# A nanobody against a plasmid stabilization system protein

The target is a plasmid stabilization system protein from Pseudomonadota. The site covers two helical stretches and the neighbouring N-terminal strand, mixing hydrophobic side chains with several glutamates.

Target sequence: MKPAVFHPEALAELQEQAVFYEERSAGLGERFAVQVEAAVSLAVSMPGIGSPYRHGTRRVLPKDFPHSVVYREMADSLVILAVAPFKRKPAYWRHRK

Starting nanobody: QVQLVESGGGLVQAGGSLRLSCAASRRTFYSSITAWFRQAPGKEREFVAKIIVYGDKTTYGDSVKGRFTISRDKGKNTVYLQMDSLKPEDTAVYYCAAIDYVESQYLNPFRFYWGQGTQVTVSS

Computed backbone of the complex, before any changes:
């Protein structure tokens, strides 16, 4: 299987959003991180499972959280381009490589 | 293994000040955000403050806003919590937290990393 590689801005999104959820409720940020990890693991094991999305990407959805894990399969890696809240402007991440 | 280490706790009279520190044990620890939480006996863990590395953006819980200041020393990879005008209600164990990214040929699990906590006691 190809390794998952986070774009630095996608990693920052994951970390910031997880802490945001933890502010709201003890343990919620930890659950968010677990669900993002599960979504990434699924995409790594089955790169075609995500729905086709903008700009040659695919997305998978963490269970129970309003976010998309946006990724692109590359020759030697699966690049995570965004951990995108549903409410953000569509394709705000489109310039990430 | 990444270990977060808090220091600077202690006993202080109401109206006094303390400065807490949070340091990561490894330079390979990668987190864009560090947060402080606290927990008093019998209560839920409560958010205190966070700092986002990019732009040094800070956010505070309502109960500490205006009294506490979070900052970081980029050169030492250390985050500080300056606590002024302390009240007995600030008595708690204070924890720093961060979330890490581990990249390798393995799947990339994400975990919150918590320090062991430092006791702050504010006497009236």
């Amino acid at each position: 299987m190809k390794p998952a590689v986070f774009h630095p801005e996608a990693l920052a999104e994951l970390q910031e959003q997880a802490v945001f959820y933890e502010e709201r409720s003890a343990g919620l940020g930890e659950r968010f991180a677990v669900q993002v990890e599960a979504a990434v693991s699924l995409a790594v094991s089955m790169p075609g499972i995500g729905s086709p999305y903008r700009h040659g990407t695919r997305r998978v959805l963490p269970k129970d959280f309003p976010h998309s894990v946006v990724y692109r399969e590359m020759a030697d890696s699966l690049v995570i381009l965004a951990v995108a809240p549903f409410k953000r402007k569509p394709a705000y991440w489109r310039h990430r490589k | 293994q990444v270990q977060l280490v808090e220091s600077g706790g202690g006993l202080v009279q109401a109206g006094g000040s303390l400065r807490l520190s949070c340091a990561a044990s490894r330079r390979t620890f990668y987190s864009s955000i560090t947060a402080w939480f606290r927990q008093a006996p019998g209560k839920e863990r409560e958010f205190v403050a966070k700092i986002i590395v990019y732009g040094d953006k800070t956010t505070y819980g309502d109960s500490v806003k205006g009294r506490f200041t979070i900052s970081r020393d980029k050169g030492k990879n250390t985050v500080y919590l300056q606590m002024d005008s302390l009240k007995p209600e600030d008595t708690a164990v204070y924890y720093c937290a961060a979330i890490d990214y581990v990249e390798s040929q393995y799947l990339n699990p994400f975990r919150f990393y918590w320090g062991q906590g430092t006791q702050v006691t504010v006497s009236s």

Numbering runs sequentially along each chain, with no antibody scheme. All structures and binding outcomes here were computed, and none was measured. Each variant was compared with the parent sequence, the best design up to that point.

## The helical faces

The first variant put tyrosine in place of Ala35, which grazed target Val19, and tryptophan in place of Phe112, which lay against target Ala18, Val19, Glu22, Gly29 and Glu30. Computed binding went down sharply, and no reliable pose emerged. Either larger ring may have crowded the helix.

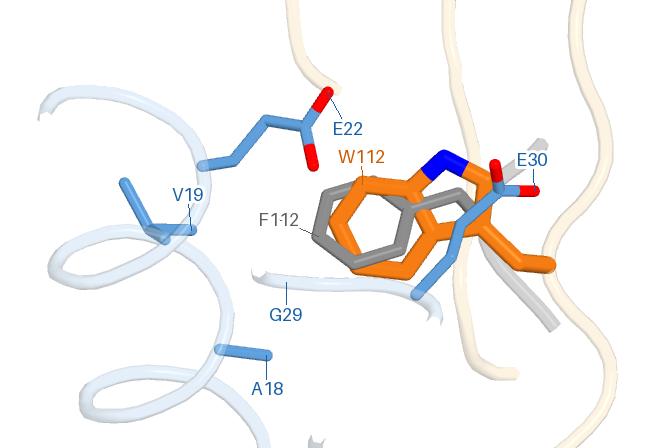
Tryptophan in place of Phe112 near target Ala18, Val19 and Glu22, with the old side chain gray, the new orange and the target blue. The close-ups each come from a single predicted structure, whose polar contacts are dashed; the discussion ignores those that don't recur across predictions.

Next came serine in place of Lys50, the salt-bridge partner of target Glu23, and threonine in place of Ile99, which packed against target Gln15 and hydrogen-bonded to it through the backbone. The pair was predicted to destabilize the complex severely, leaving its geometry uncertain. Losing the charge or the hydrophobic bulk could have been responsible.

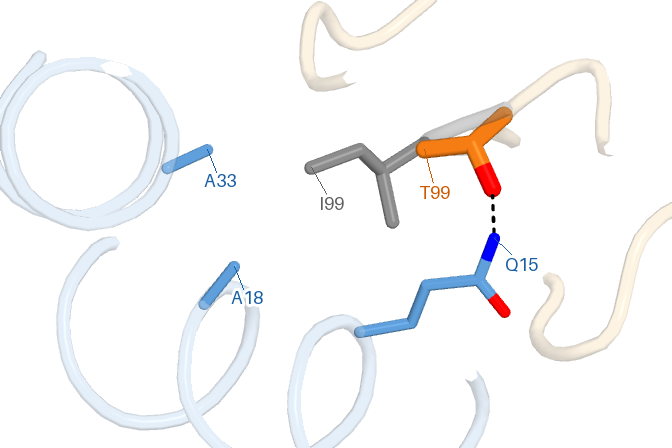
Threonine in place of Ile99, with target Gln15, Ala18 and Ala33.

Isoleucine in place of Tyr54, which brushed target Ala12, was combined with tyrosine in place of Phe112, the ring between the helices. This came out far behind in the prediction, without a dependable pose. The added hydroxyl may have fitted poorly, though its effect was not isolated.

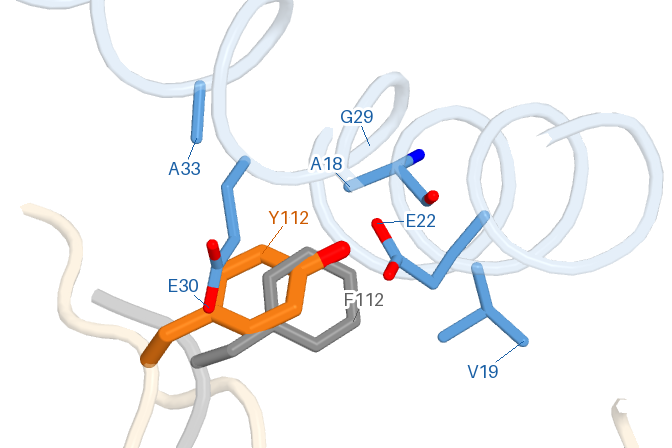
Tyrosine in place of Phe112, with target Ala18, Val19, Glu22 and Glu30.

Threonine in place of Ser31, just touching target Gln15, accompanied arginine in place of Phe110, which rested on target Phe6 and Leu14. Computed binding dropped steeply, and the model found no convincing arrangement. Placing a charge on that hydrophobic patch was the likelier problem.

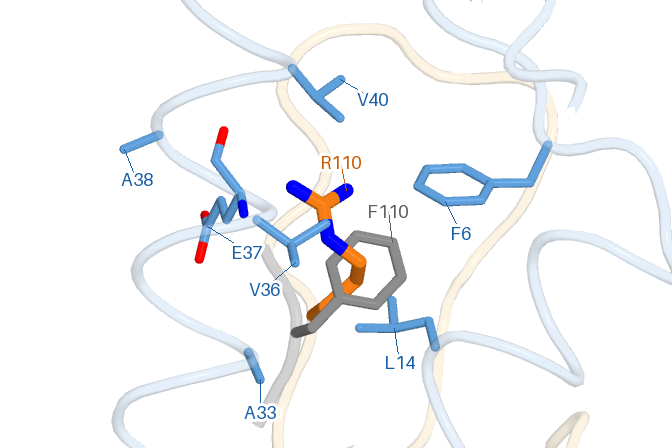
Arginine in place of Phe110, with target Phe6, Leu14 and Glu37.

Another variant had tyrosine in place of Lys50, the partner of target Glu23, and asparagine in place of Pro109, which skimmed target Glu37. It scored far below the parent sequence in the prediction, again with no trustworthy pose. Like serine, tyrosine could not supply a salt bridge.

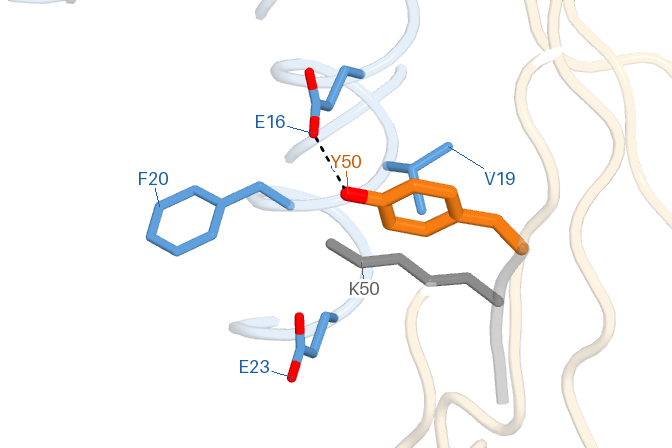
Tyrosine in place of Lys50, with target Glu16, Val19, Phe20 and Glu23.

## The CDR loops

Valine went in place of Ile33, which contacted target Gln15, Glu16 and Val19, and serine in place of Tyr54, at the edge of target Ala12. These mutations were predicted to stabilize the complex and were carried forward. Val33 kept the same partners, Ser54 made no lasting contact, and binder Phe110 reached target Leu11, while Lys50 and Tyr101 lost some packing. Less bulk may have let the loops settle, but the contacts gave no clear explanation.

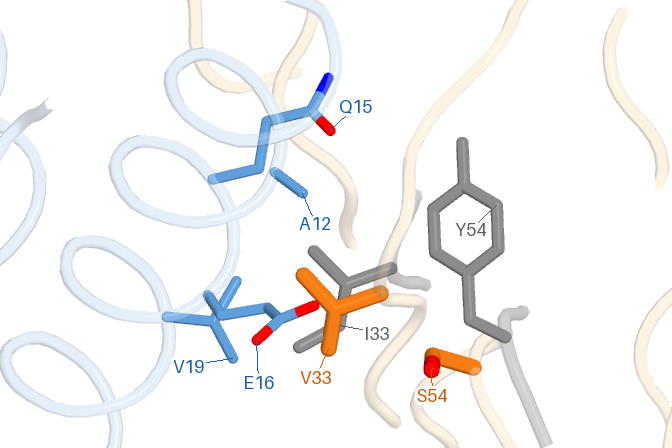
Valine in place of Ile33 and serine in place of Tyr54, with target Ala12, Gln15, Glu16 and Val19.

CDR3 then received arginine in place of Leu107, leucine in place of Asn108 and histidine in place of Pro109. The old residues had, respectively, packed against target Ser41 and Val44, hydrogen-bonded to the target's Ala4 backbone, and leaned on target Glu37. Computed binding went up, and all three joined the parent sequence. Arg107 hydrogen-bonded to Ser41, Leu108 covered target Phe6, and both His109 and the Phe110 backbone hydrogen-bonded to Glu37. Together they probably matched the polar and hydrophobic patches better.

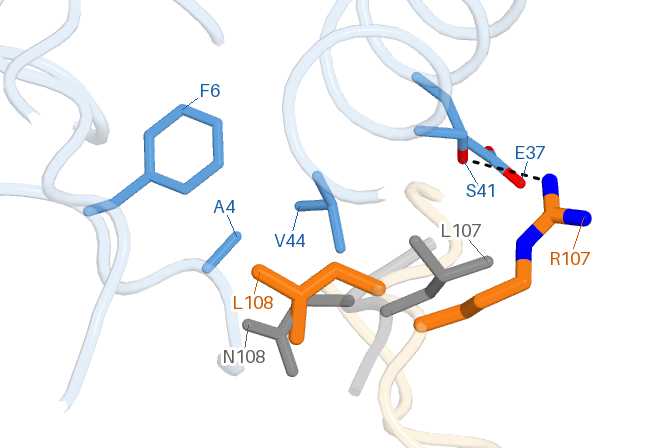
Arginine in place of Leu107 and leucine in place of Asn108, with target Ala4, Phe6, Ser41 and Val44.

Tyrosine in place of Ser32, which hydrogen-bonded to target Ala12, Gln15 and Glu16, came with arginine in place of His109, bonded to target Glu37, and leucine in place of Phe110, on target Phe6, Leu11 and Leu14. The combination was expected to hurt. Leu110 exchanged Phe6 and Leu11 for target Ala33, Val36 and Glu37. Tyr32 kept only its backbone hydrogen bond and Arg109 made none, so lost polar contacts were a plausible cause.

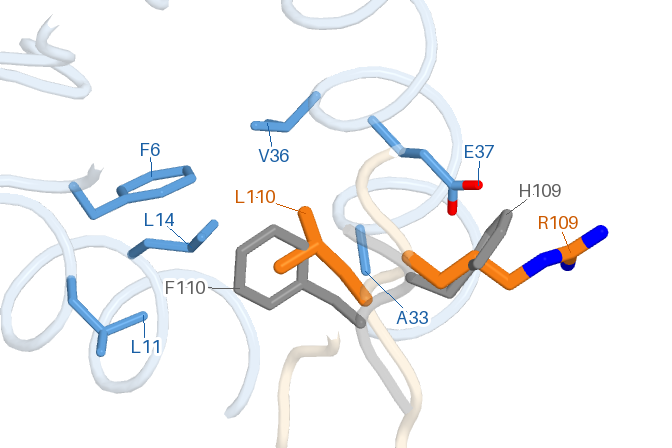
Leucine in place of Phe110 and arginine in place of His109, with target Phe6, Leu14, Val36 and Glu37.

## Around the target's Val19

Tyrosine in place of Lys50, opposite target Glu23, returned alongside methionine in place of Phe112, which spanned both helices. The variant fell far behind in the prediction. Tyr50 contacted target Glu16 and Val19 instead, and Met112 retained only target Glu22. Giving up both the salt bridge and the ring's broad packing probably cost too much.

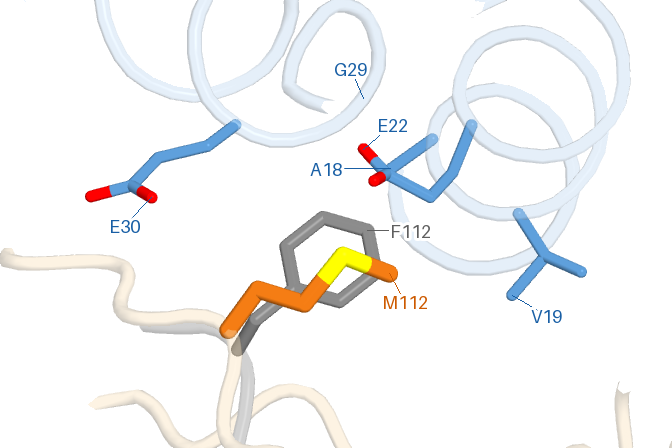
Methionine in place of Phe112, with target Ala18, Val19, Glu22 and Glu30.

Phenylalanine in place of Ala35, barely reaching target Val19, was paired with leucine in place of Ile52, which sat against target Glu16. Computed binding went down heavily. Phe35 did pack against Val19, but Leu52 hardly met Glu16, and binder Ser32 and Trp114 lost hydrogen bonds. The ring may have wedged the surfaces apart.

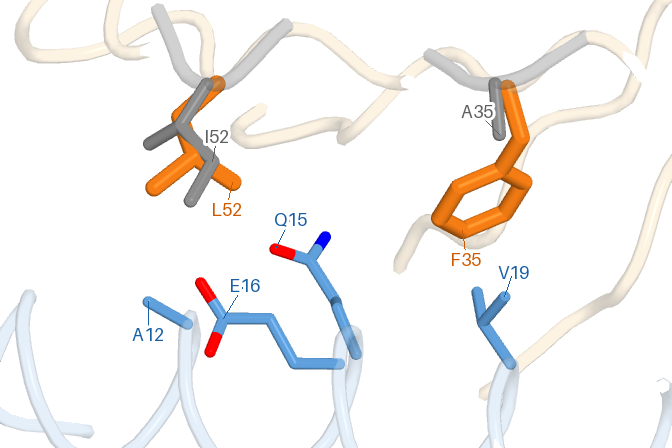
Leucine in place of Ile52 and phenylalanine in place of Ala35 near target Glu16 and Val19, with the old binder laid onto the new pose.

## Between the helices and along their edges

Leucine went in place of Thr28, which had no persistent target contact, and isoleucine in place of Phe110, whose ring touched target Phe6, Leu11 and Leu14. The result came out ahead in the prediction and became the parent sequence. Leu28 made no steady contact either. Ile110 nestled against target Leu14, Ala33, Val36 and Glu37, while binder Tyr101 regained Phe6. Binder Ser31 gained a hydrogen bond to target Gln15 as Ser32 lost some of its own. A branched side chain may have suited the groove, although Leu28 could have contributed indirectly.

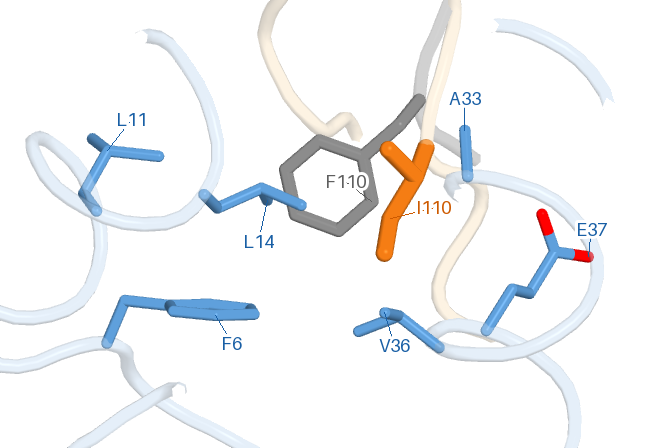
Isoleucine in place of Phe110, with target Leu14, Ala33, Val36 and Glu37.

Asparagine in place of Ser32, hydrogen-bonded to target Gln15 and Glu16, was tried with glutamate in place of Ile52, also against Glu16. This was predicted to destabilize the complex. Asn32 held Gln15 but lost Glu16, and Glu52 brought its negative charge close to that glutamate, probably causing repulsion.

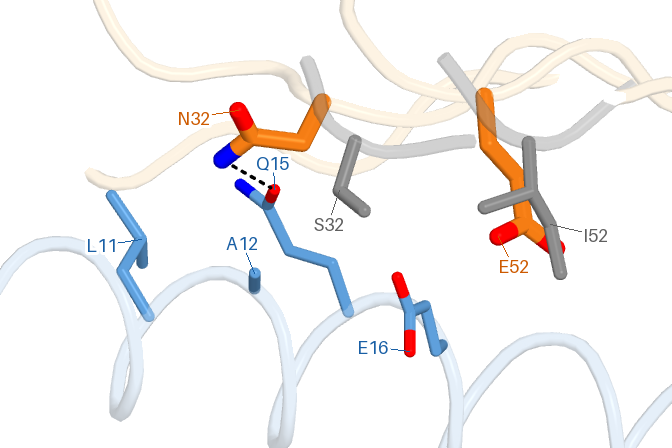
Asparagine in place of Ser32 and glutamate in place of Ile52, with target Ala12, Gln15 and Glu16.

Phenylalanine in place of Ala35, near target Val19, reappeared with valine in place of Tyr106, which rested on target Pro3. The mutations were expected to hurt badly. Val106 lost its hold on the target, and Phe35 met Val19 while binder Val33 lost it and Ser32 left target Glu16. That again suggested crowding at position 35.

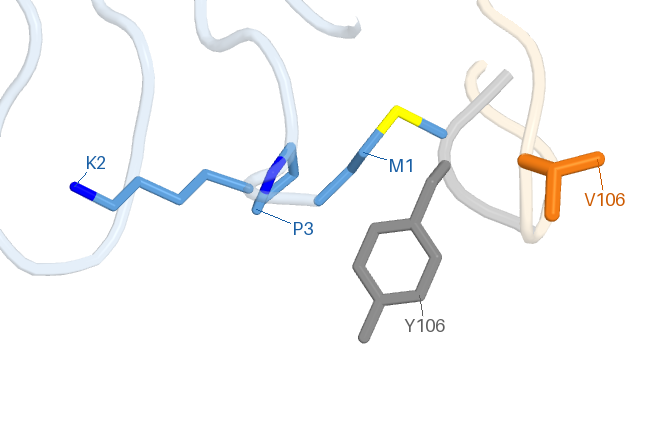
Valine in place of Tyr106, with target Met1, Lys2 and Pro3.

Glycine in place of Asp100, lightly touching target Leu11 and Gln15, accompanied leucine in place of Ile110, seated between the helices. The prediction scored this below the parent sequence. Leu110 lost target Ala33, Gly100 grazed only Gln15, and CDR1's hydrogen bonds rearranged. Looser packing or a more flexible loop could have explained it.

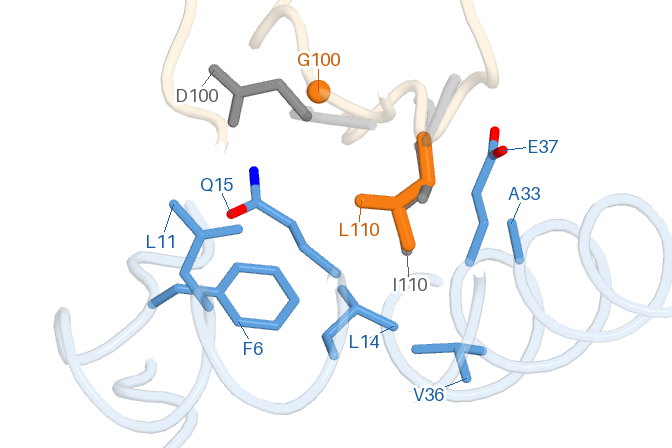
Leucine in place of Ile110 and glycine in place of Asp100, with target Leu11, Leu14, Gln15 and Ala33.

Alanine in place of Ser32 and asparagine in place of Val33 altered residues that gripped target Gln15 and Glu16. With them came valine in place of Tyr101, which covered target Phe6 and Leu11 and hydrogen-bonded to the Phe6 backbone. Computed binding went down. Ala32 and Asn33 scarcely reached the helix, and Val101 kept the packing without the hydrogen bond, so several losses probably added up.

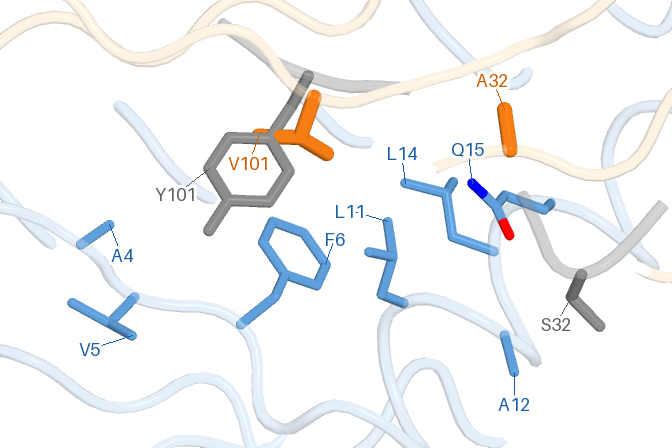
Valine in place of Tyr101 and alanine in place of Ser32, with target Phe6, Leu11, Ala12 and Gln15.

Arginine in place of Ile52, against target Glu16, was combined with methionine in place of Phe112, the ring beside target Ala18 and Gly29. The pair was predicted to destabilize the complex greatly. Arg52 formed a salt bridge with Glu16, but Met112 lost Gly29 and CDR1 shed contacts. The new charge pair apparently could not offset poorer packing.

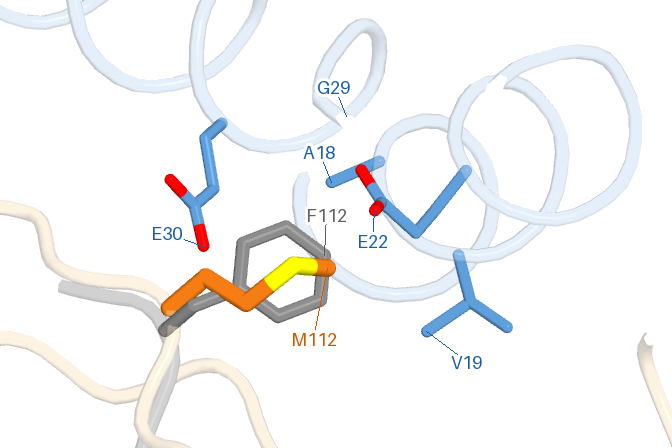
Methionine in place of Phe112, with target Ala18, Val19, Glu22 and Gly29.

## The whole interface

The best design carried Leu28, Val33, Ser54, Arg107, Leu108, His109 and Ile110. It came out far ahead of the start in the prediction, with a confidently modelled interface.

Final sequence: QVQLVESGGGLVQAGGSLRLSCAASRRLFYSSVTAWFRQAPGKEREFVAKIIVSGDKTTYGDSVKGRFTISRDKGKNTVYLQMDSLKPEDTAVYYCAAIDYVESQYRLHIRFYWGQGTQVTVSS

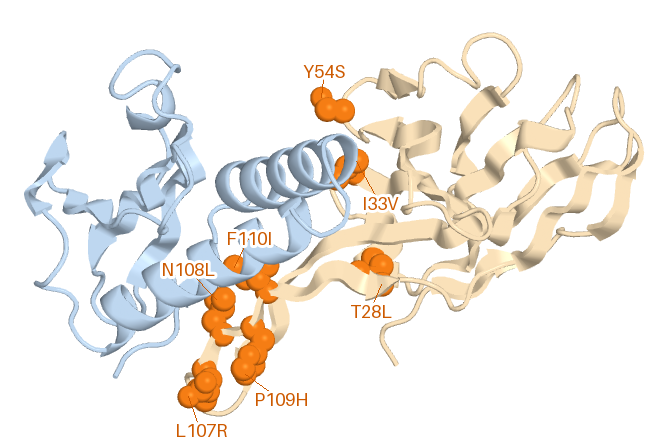
The final complex, with the target pale blue, the binder pale orange and the side chains that differ from the start as orange spheres.

Because mutations always came in groups, individual preferences remain inferences. The predictions favored hydrophobic binder residues on the nonpolar patches: Phe112 against target Ala18, Val19 and Gly29, Ile110 between target Leu14 and Val36, Tyr101 and Leu108 over target Phe6, and Tyr106 on target Pro3.

They also favored polar partners around that core. Binder Lys50 and Arg45 formed salt bridges with target Glu23 and Glu22, while His109 and Trp114 hydrogen-bonded to target Glu37 and Glu30. Small serines at 31 and 32, with Val33, Ile52 and Ile99, held the target's Gln15 and Glu16 region.

On these predictions, a binder should avoid aromatic bulk at 35, a charge at 110, an acid beside target Glu16, and replacing Lys50 or Phe112.